# Substitutions in a minibinder against Aec52

A loop glutamate marked one end of the binding site on the bacterial protein Aec52. The starting 94-residue minibinder gathered side chains around it and ran a strand alongside the target strand leading up to it.

Target sequence: MISLPAGSRIWLVAGITDMRNGFNGLASKVQNVLKDDPFSGHLFIFRGRRGDQIKVLWADSDGLCLFTKRLERGRFVWPVTRDGKVHLTPAQLSMLLEGINWKHPKRTERAGIRI

Starting binder: MSEKEKRYILVKAKIFSYFLNELKENGLISDKEYEKDIASLRENLKNPDRFSTPFVVHVPKSMSEEEAKRKFEKVDRIEEKYNKKYEEFEKKFN

This is the structural model for those sequences.
Amino acid sequence: MISLPAGSRIWLVAGITDMRNGFNGLASKVQNVLKDDPFSGHLFIFRGRRGDQIKVLWADSDGLCLFTKRLERGRFVWPVTRDGKVHLTPAQLSMLLEGINWKHPKRTERAGIRI
Amino acid sequence: MSEKEKRYILVKAKIFSYFLNELKENGLISDKEYEKDIASLRENLKNPDRFSTPFVVHVPKSMSEEEAKRKFEKVDRIEEKYNKKYEEFEKKFN
Repeated sequence: MISLPAGSRIWLVAGITDMRNGFNGLASKVQNVLKDDPFSGHLFIFRGRRGDQIKVLWADSDGLCLFTKRLERGRFVWPVTRDGKVHLTPAQLSMLLEGINWKHPKRTERAGIRI
Repeated sequence: MSEKEKRYILVKAKIFSYFLNELKENGLISDKEYEKDIASLRENLKNPDRFSTPFVVHVPKSMSEEEAKRKFEKVDRIEEKYNKKYEEFEKKFN
């Protein structure tokens, strides 16, 4: 489970990231491509070539954490943009992690009916 | 989801649990990290239509850049081993 400290921002990194780069390559991408700080406490989310895997990089009090998640079905929904990163709300992050379309969410019929 | 598809997902989850255990036994994740990842796997099994395999690797502040690189190389090797086990299972399932 990913915890969000107060004040942390969630950045979804645009484009394809080589998931074999590991921690060092991802941290370098934050510093050198995004011109940001991997130790800021912000979350940086990367998607691989196939679209079925993400990695999330963030700093906590003890060091850097690298979370990996692979979907059995489907692909993570990702932006098409010239910008290097896109901000997500916590609700959008939750939808992303579930493999749902966080850009154009559809409520389930049960969720829509519960009103 | 059919009973056959549910059993398929359960076998994949079992293979992933062996992957997590091998990471722990090689010192690549702590016992605490292992327990968190196993708990996440169990929670994901409650929704097999959206089944996924999450895990976390931590790099402490004291670890050098070279040590971190070697750690992730070991994780990648073990992950590739289990990806092959998934492929073998998928062939037999069909």

All structures and binding effects came from computer modelling, with nothing measured. Each candidate was built on the incumbent, the best design so far, and compared with it. Substitutions always refer to the binder.

## The paired strand and its flanks

Candidate 1 combined F55Y, E65D and F72T and was predicted to be harmless. Y55 kept the backbone hydrogen bond and packing with target T68, while binder position 65 stayed out of steady contact. In the binder's third helix, F72 had rested against target F23 and L66. T72 kept F23 and traded L66 for a hydrogen bond to target N24, perhaps an even exchange. The starting design remained the incumbent.

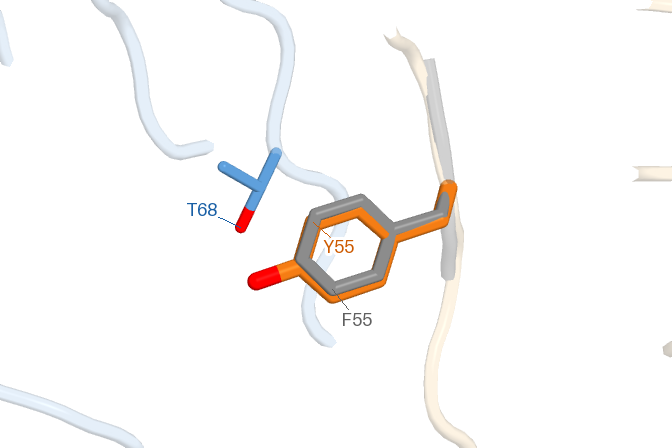
F55Y beside target T68, with the old side chain gray, the new one orange and the target blue. Throughout, dashed lines are the polar contacts of just the one model drawn; a bond that most other predictions lack is treated as absent in the text.

P60M with K61Y, candidate 2, was a large predicted loss, with no reliable bound arrangement. Binder P60 had only grazed the target, but K61 had hydrogen-bonded to the backbone of target S61 and D62. Losing proline's rigidity or lysine's charge beside that acidic turn may have unsettled the strand's end.

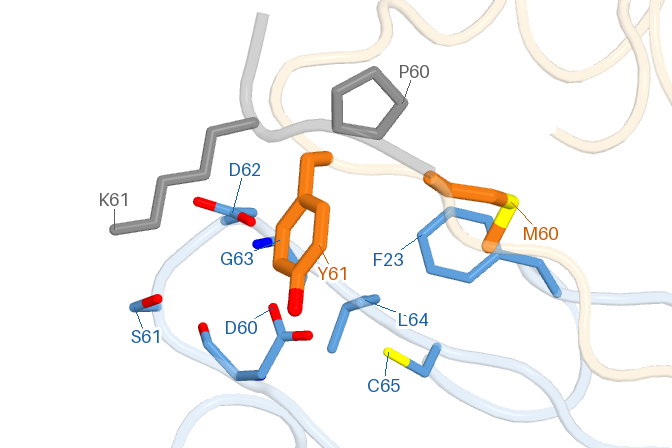
K61Y and P60M, overlaid on the earlier pose, near target D60, S61, D62 and G63.

Candidate 3 carried K12H, V56F and F72Y and left predicted binding essentially unchanged. H12 replaced a salt bridge to target E72 with a hydrogen bond. F56 extended its contacts from target F67 to W58 and C65, while Y72 kept target F23 but lost L66. These changes may have offset one another, and none was retained.

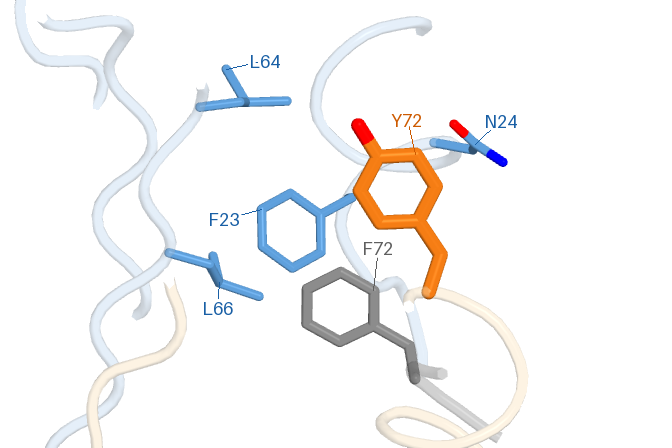
F72Y beside target F23, N24, L64 and L66.

T53F, F55G and K61Q were predicted to destabilize the complex severely in candidate 4, and the model could not place the binder with confidence. The original residues had made backbone hydrogen bonds with target R70, T68 and D62, respectively. Such bonds need a well-ordered backbone, which a flexible glycine in mid-strand could have undermined.

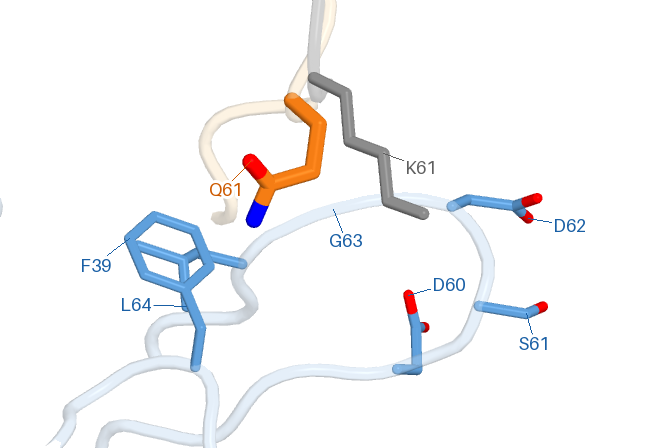
K61Q, overlaid on the earlier pose, near target S61, D62 and G63.

Candidate 5, E5Q with E65Q, had no clear predicted effect and was set aside. Neutralizing binder E5 removed its salt bridge to target R73, and position 65 again made no steady contact. That peripheral charge pair therefore appeared dispensable.

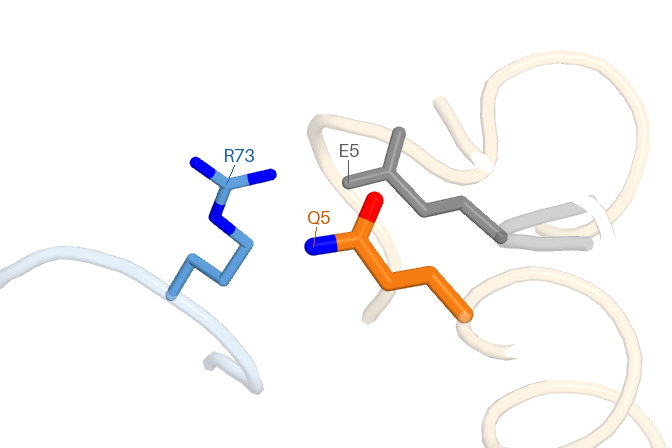
E5Q near target R73.

With T53L, F55V and F72R, candidate 6 was predicted to bind far worse, and no dependable complex emerged. The substitutions altered strand residues paired with target R70 and T68, along with the helix contact to target F23 and L66. T53 had also been replaced in candidate 4, hinting that its strand-favoring, branched shape mattered, though neither candidate isolated it.

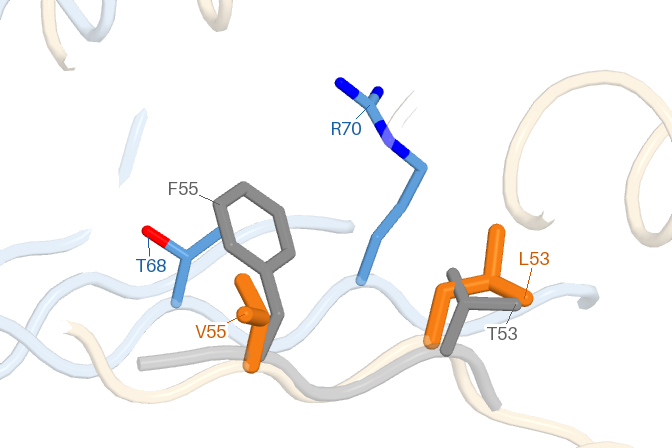
F55V and T53L beside target T68 and R70.

## The helices and the loop before the strand

Candidate 7 introduced K12L, R50K and E79K, which were predicted to impair binding greatly. Its placement was uncertain. Leucine could not reproduce the salt bridge from binder K12 to target E72, while binder R50 and E79 had only brushed the target. The charge reversal at 79, near target R70, may also have been unfavorable.

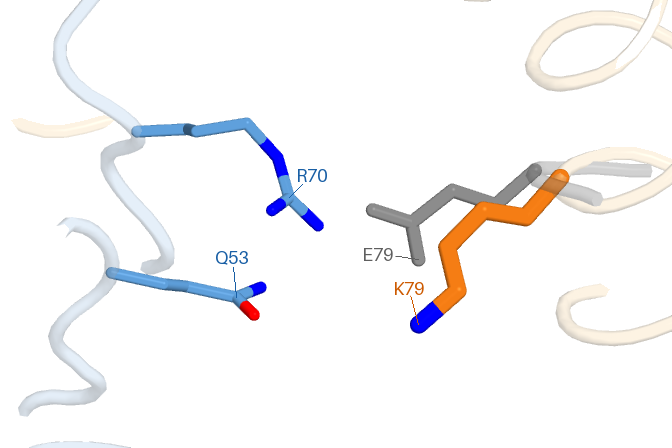
E79K, overlaid on the earlier pose, near target Q53 and R70.

Another large predicted loss came from F51A and F55N in candidate 8, again without a trustworthy pose. Binder F51 had lain against target E72 and bonded to its backbone, and F55 had done likewise with T68. Alanine removed most of the packing surface, and asparagine generally suits strands poorly, so either could have been responsible.

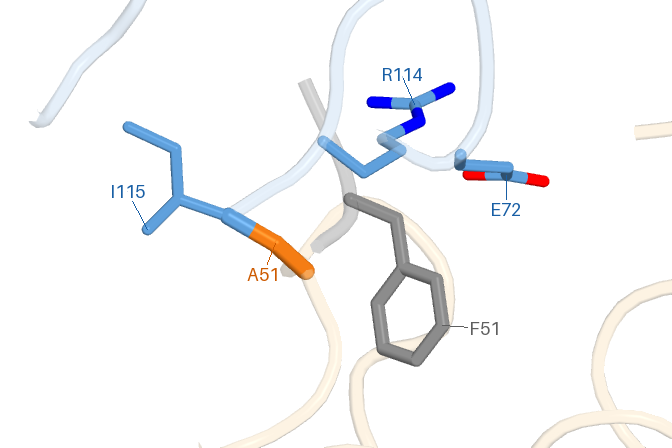
F51A near target E72, R114 and I115.

Candidate 9, F72A with E79V, was predicted to be very harmful, and the binder found no convincing position. Alanine was probably too short to cover target F23 and L66 as F72 had. However, binder E79, which had scarcely reached target Q53, was replaced both here and in candidate 7, so its loss was also a suspect.

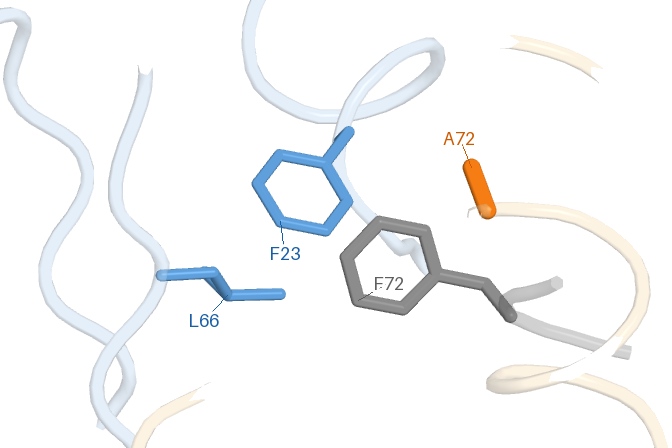
F72A beside target F23 and L66.

## The middle of the strand and outlying positions

Candidate 10 paired P54I with F55T and was predicted to bind far better. I54 touched target F67 and K69, as proline had. T55 kept the backbone bond to target T68 but gave up the ring's packing, so the contacts alone did not explain the gain. Proline lacks a backbone NH and fits strands poorly, whereas isoleucine and threonine, both branched at the beta carbon, favor them. A more regular strand was a plausible cause. The pair entered the new incumbent together.

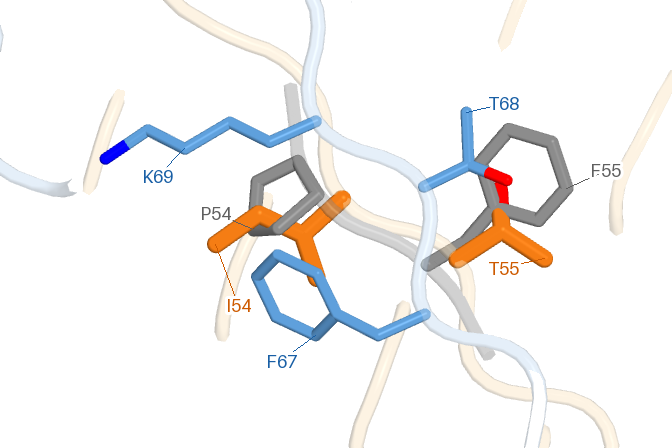
P54I and F55T against target F67, T68 and K69.

Y8K, K36Q and Y86I, in candidate 11, were predicted to be harmless. Binder position 8 only skimmed target E72 with either side chain, and the lysine formed no salt bridge. Positions 36 and 86 had no steady target contact before or after.

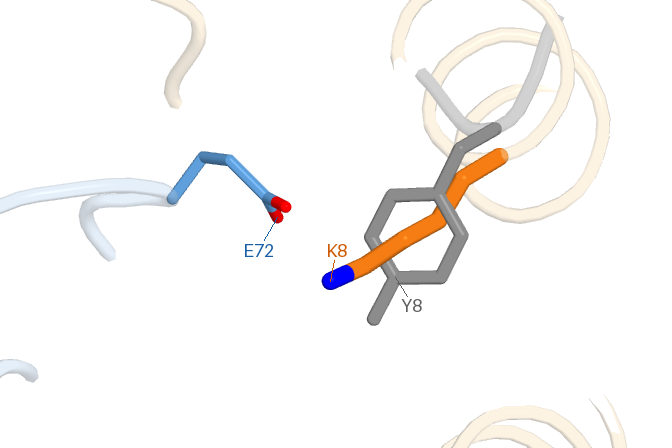
Y8K near target E72.

Candidate 12 carried just K36Q and Y86I and was likewise predicted to be neutral. Neither position engaged the target, and comparison with candidate 11 suggested that Y8K did little in this background. Candidate 10 remained the incumbent.

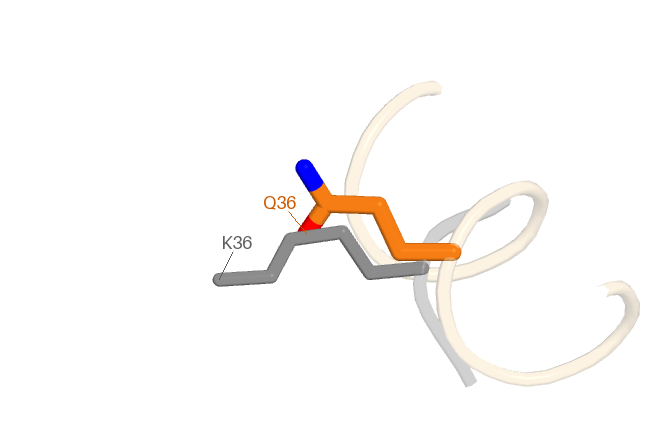
K36Q, with no target residue close enough to be drawn.

F51L, I54L and K69A were predicted to destabilize the complex strongly in candidate 13. L51 preserved the contacts with target E72, although binder I9 and K12 no longer nestled against that residue. L54 kept target K69 but lost F67, and A69 nearly let go of target N24. Leucine's different branching may have fitted position 54 poorly, but the loss could not be assigned to one substitution.

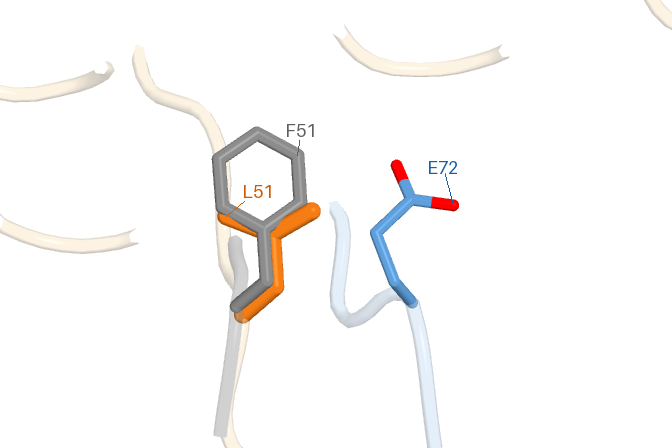
F51L beside target E72.

Candidate 14 combined I54P, T55F and K69V, for a large predicted loss. P54 still met target F67 and K69, F55 regained packing with target T68, and V69 still touched target N24. Since the contacts largely survived while candidate 10's substitutions were undone, strand shape again seemed the likelier explanation, although K69V could have contributed.

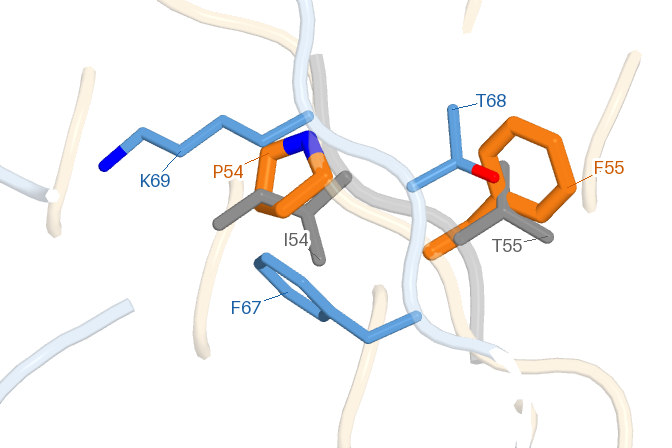
I54P and T55F against target F67, T68 and K69.

## Around target F23 and the strand's edges

Y8K, S17A and F72R were predicted to improve binding in candidate 15. Neither K8 nor A17 held a steady target contact. R72 kept target F23 and exchanged L66 for L64, plausibly using its long hydrocarbon stem. Binder V57 and V59 also closed against target F23, and binder K61 against G63. This suggested snugger seating, though F72R was not isolated and had also appeared in candidate 6, with a different strand. All three substitutions passed into the new incumbent.

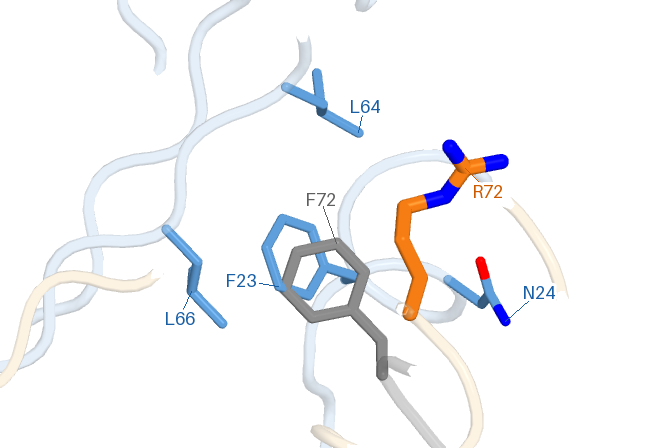
F72R among target F23, N24, L64 and L66.

Candidate 16, F51M with K69F, was predicted to bind about as well as the incumbent and was not kept. M51 preserved the backbone bond and packing with target E72, suggesting that an aromatic ring was unnecessary there. F69 made fuller contact with target N24 without evident benefit.

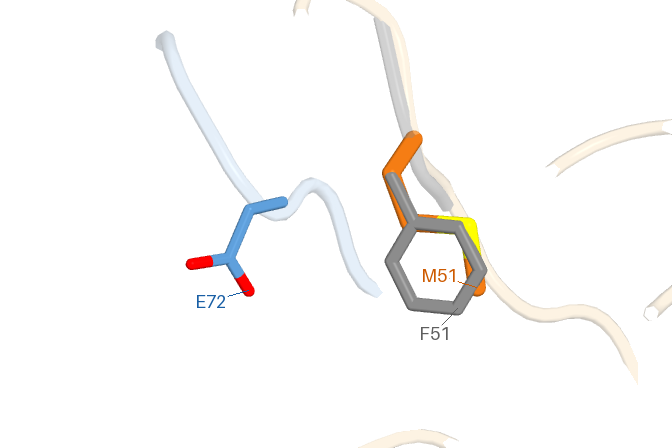
F51M beside target E72.

S52E and V56I made candidate 17 neither a predicted gain nor a loss, so the incumbent stood. E52 stayed against target L71 and added a salt bridge to target K69, while I56 met target F67 as valine had. The cost of shedding water may have cancelled the new charge pair's benefit.

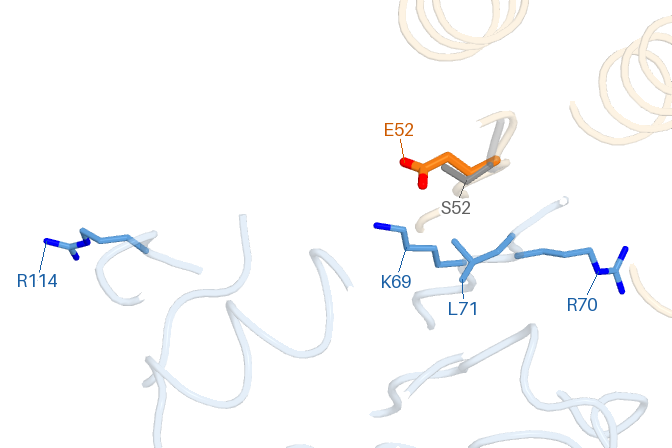
S52E near target K69, R70, L71 and R114.

## The whole interface

Candidate 15 was the best design, carrying Y8K, S17A, P54I, F55T and F72R. It was predicted to bind far better than the start, with a confidently modelled interface.

Final binder: MSEKEKRKILVKAKIFAYFLNELKENGLISDKEYEKDIASLRENLKNPDRFSTITVVHVPKSMSEEEAKRKREKVDRIEEKYNKKYEEFEKKFN

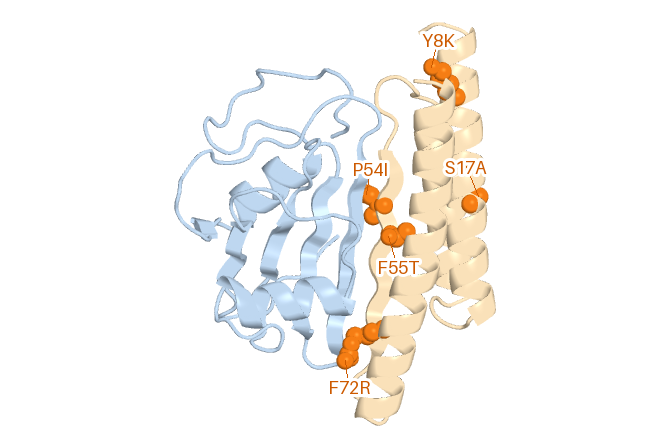
The final complex, with the target pale blue, the binder pale orange and the side chains that differ from the start as orange spheres.

The predictions favored a regular binder strand, with positions 51, 53, 55, 57, 59 and 61 hydrogen-bonded to the target backbone from E72 back to D62. They preferred isoleucine at 54, against target F67 and K69, paired with threonine at 55. Target F23 was best covered by nonpolar surface from binder V57, V59, V75 and the stem of R72. Around target E72, the favored designs had a sizeable hydrophobic residue at 51 and a hydrogen-bond donor at 12. Binder E79 ended in a salt bridge with target K55, while the charge pairs from positions 5 and 52 appeared optional.

The predictions argued against proline or leucine at 54, glycine or asparagine at 55, alanine at 51 or 72, and replacing T53, P60, K61 or E79. Each warning came from combined substitutions, so none established a single residue's effect.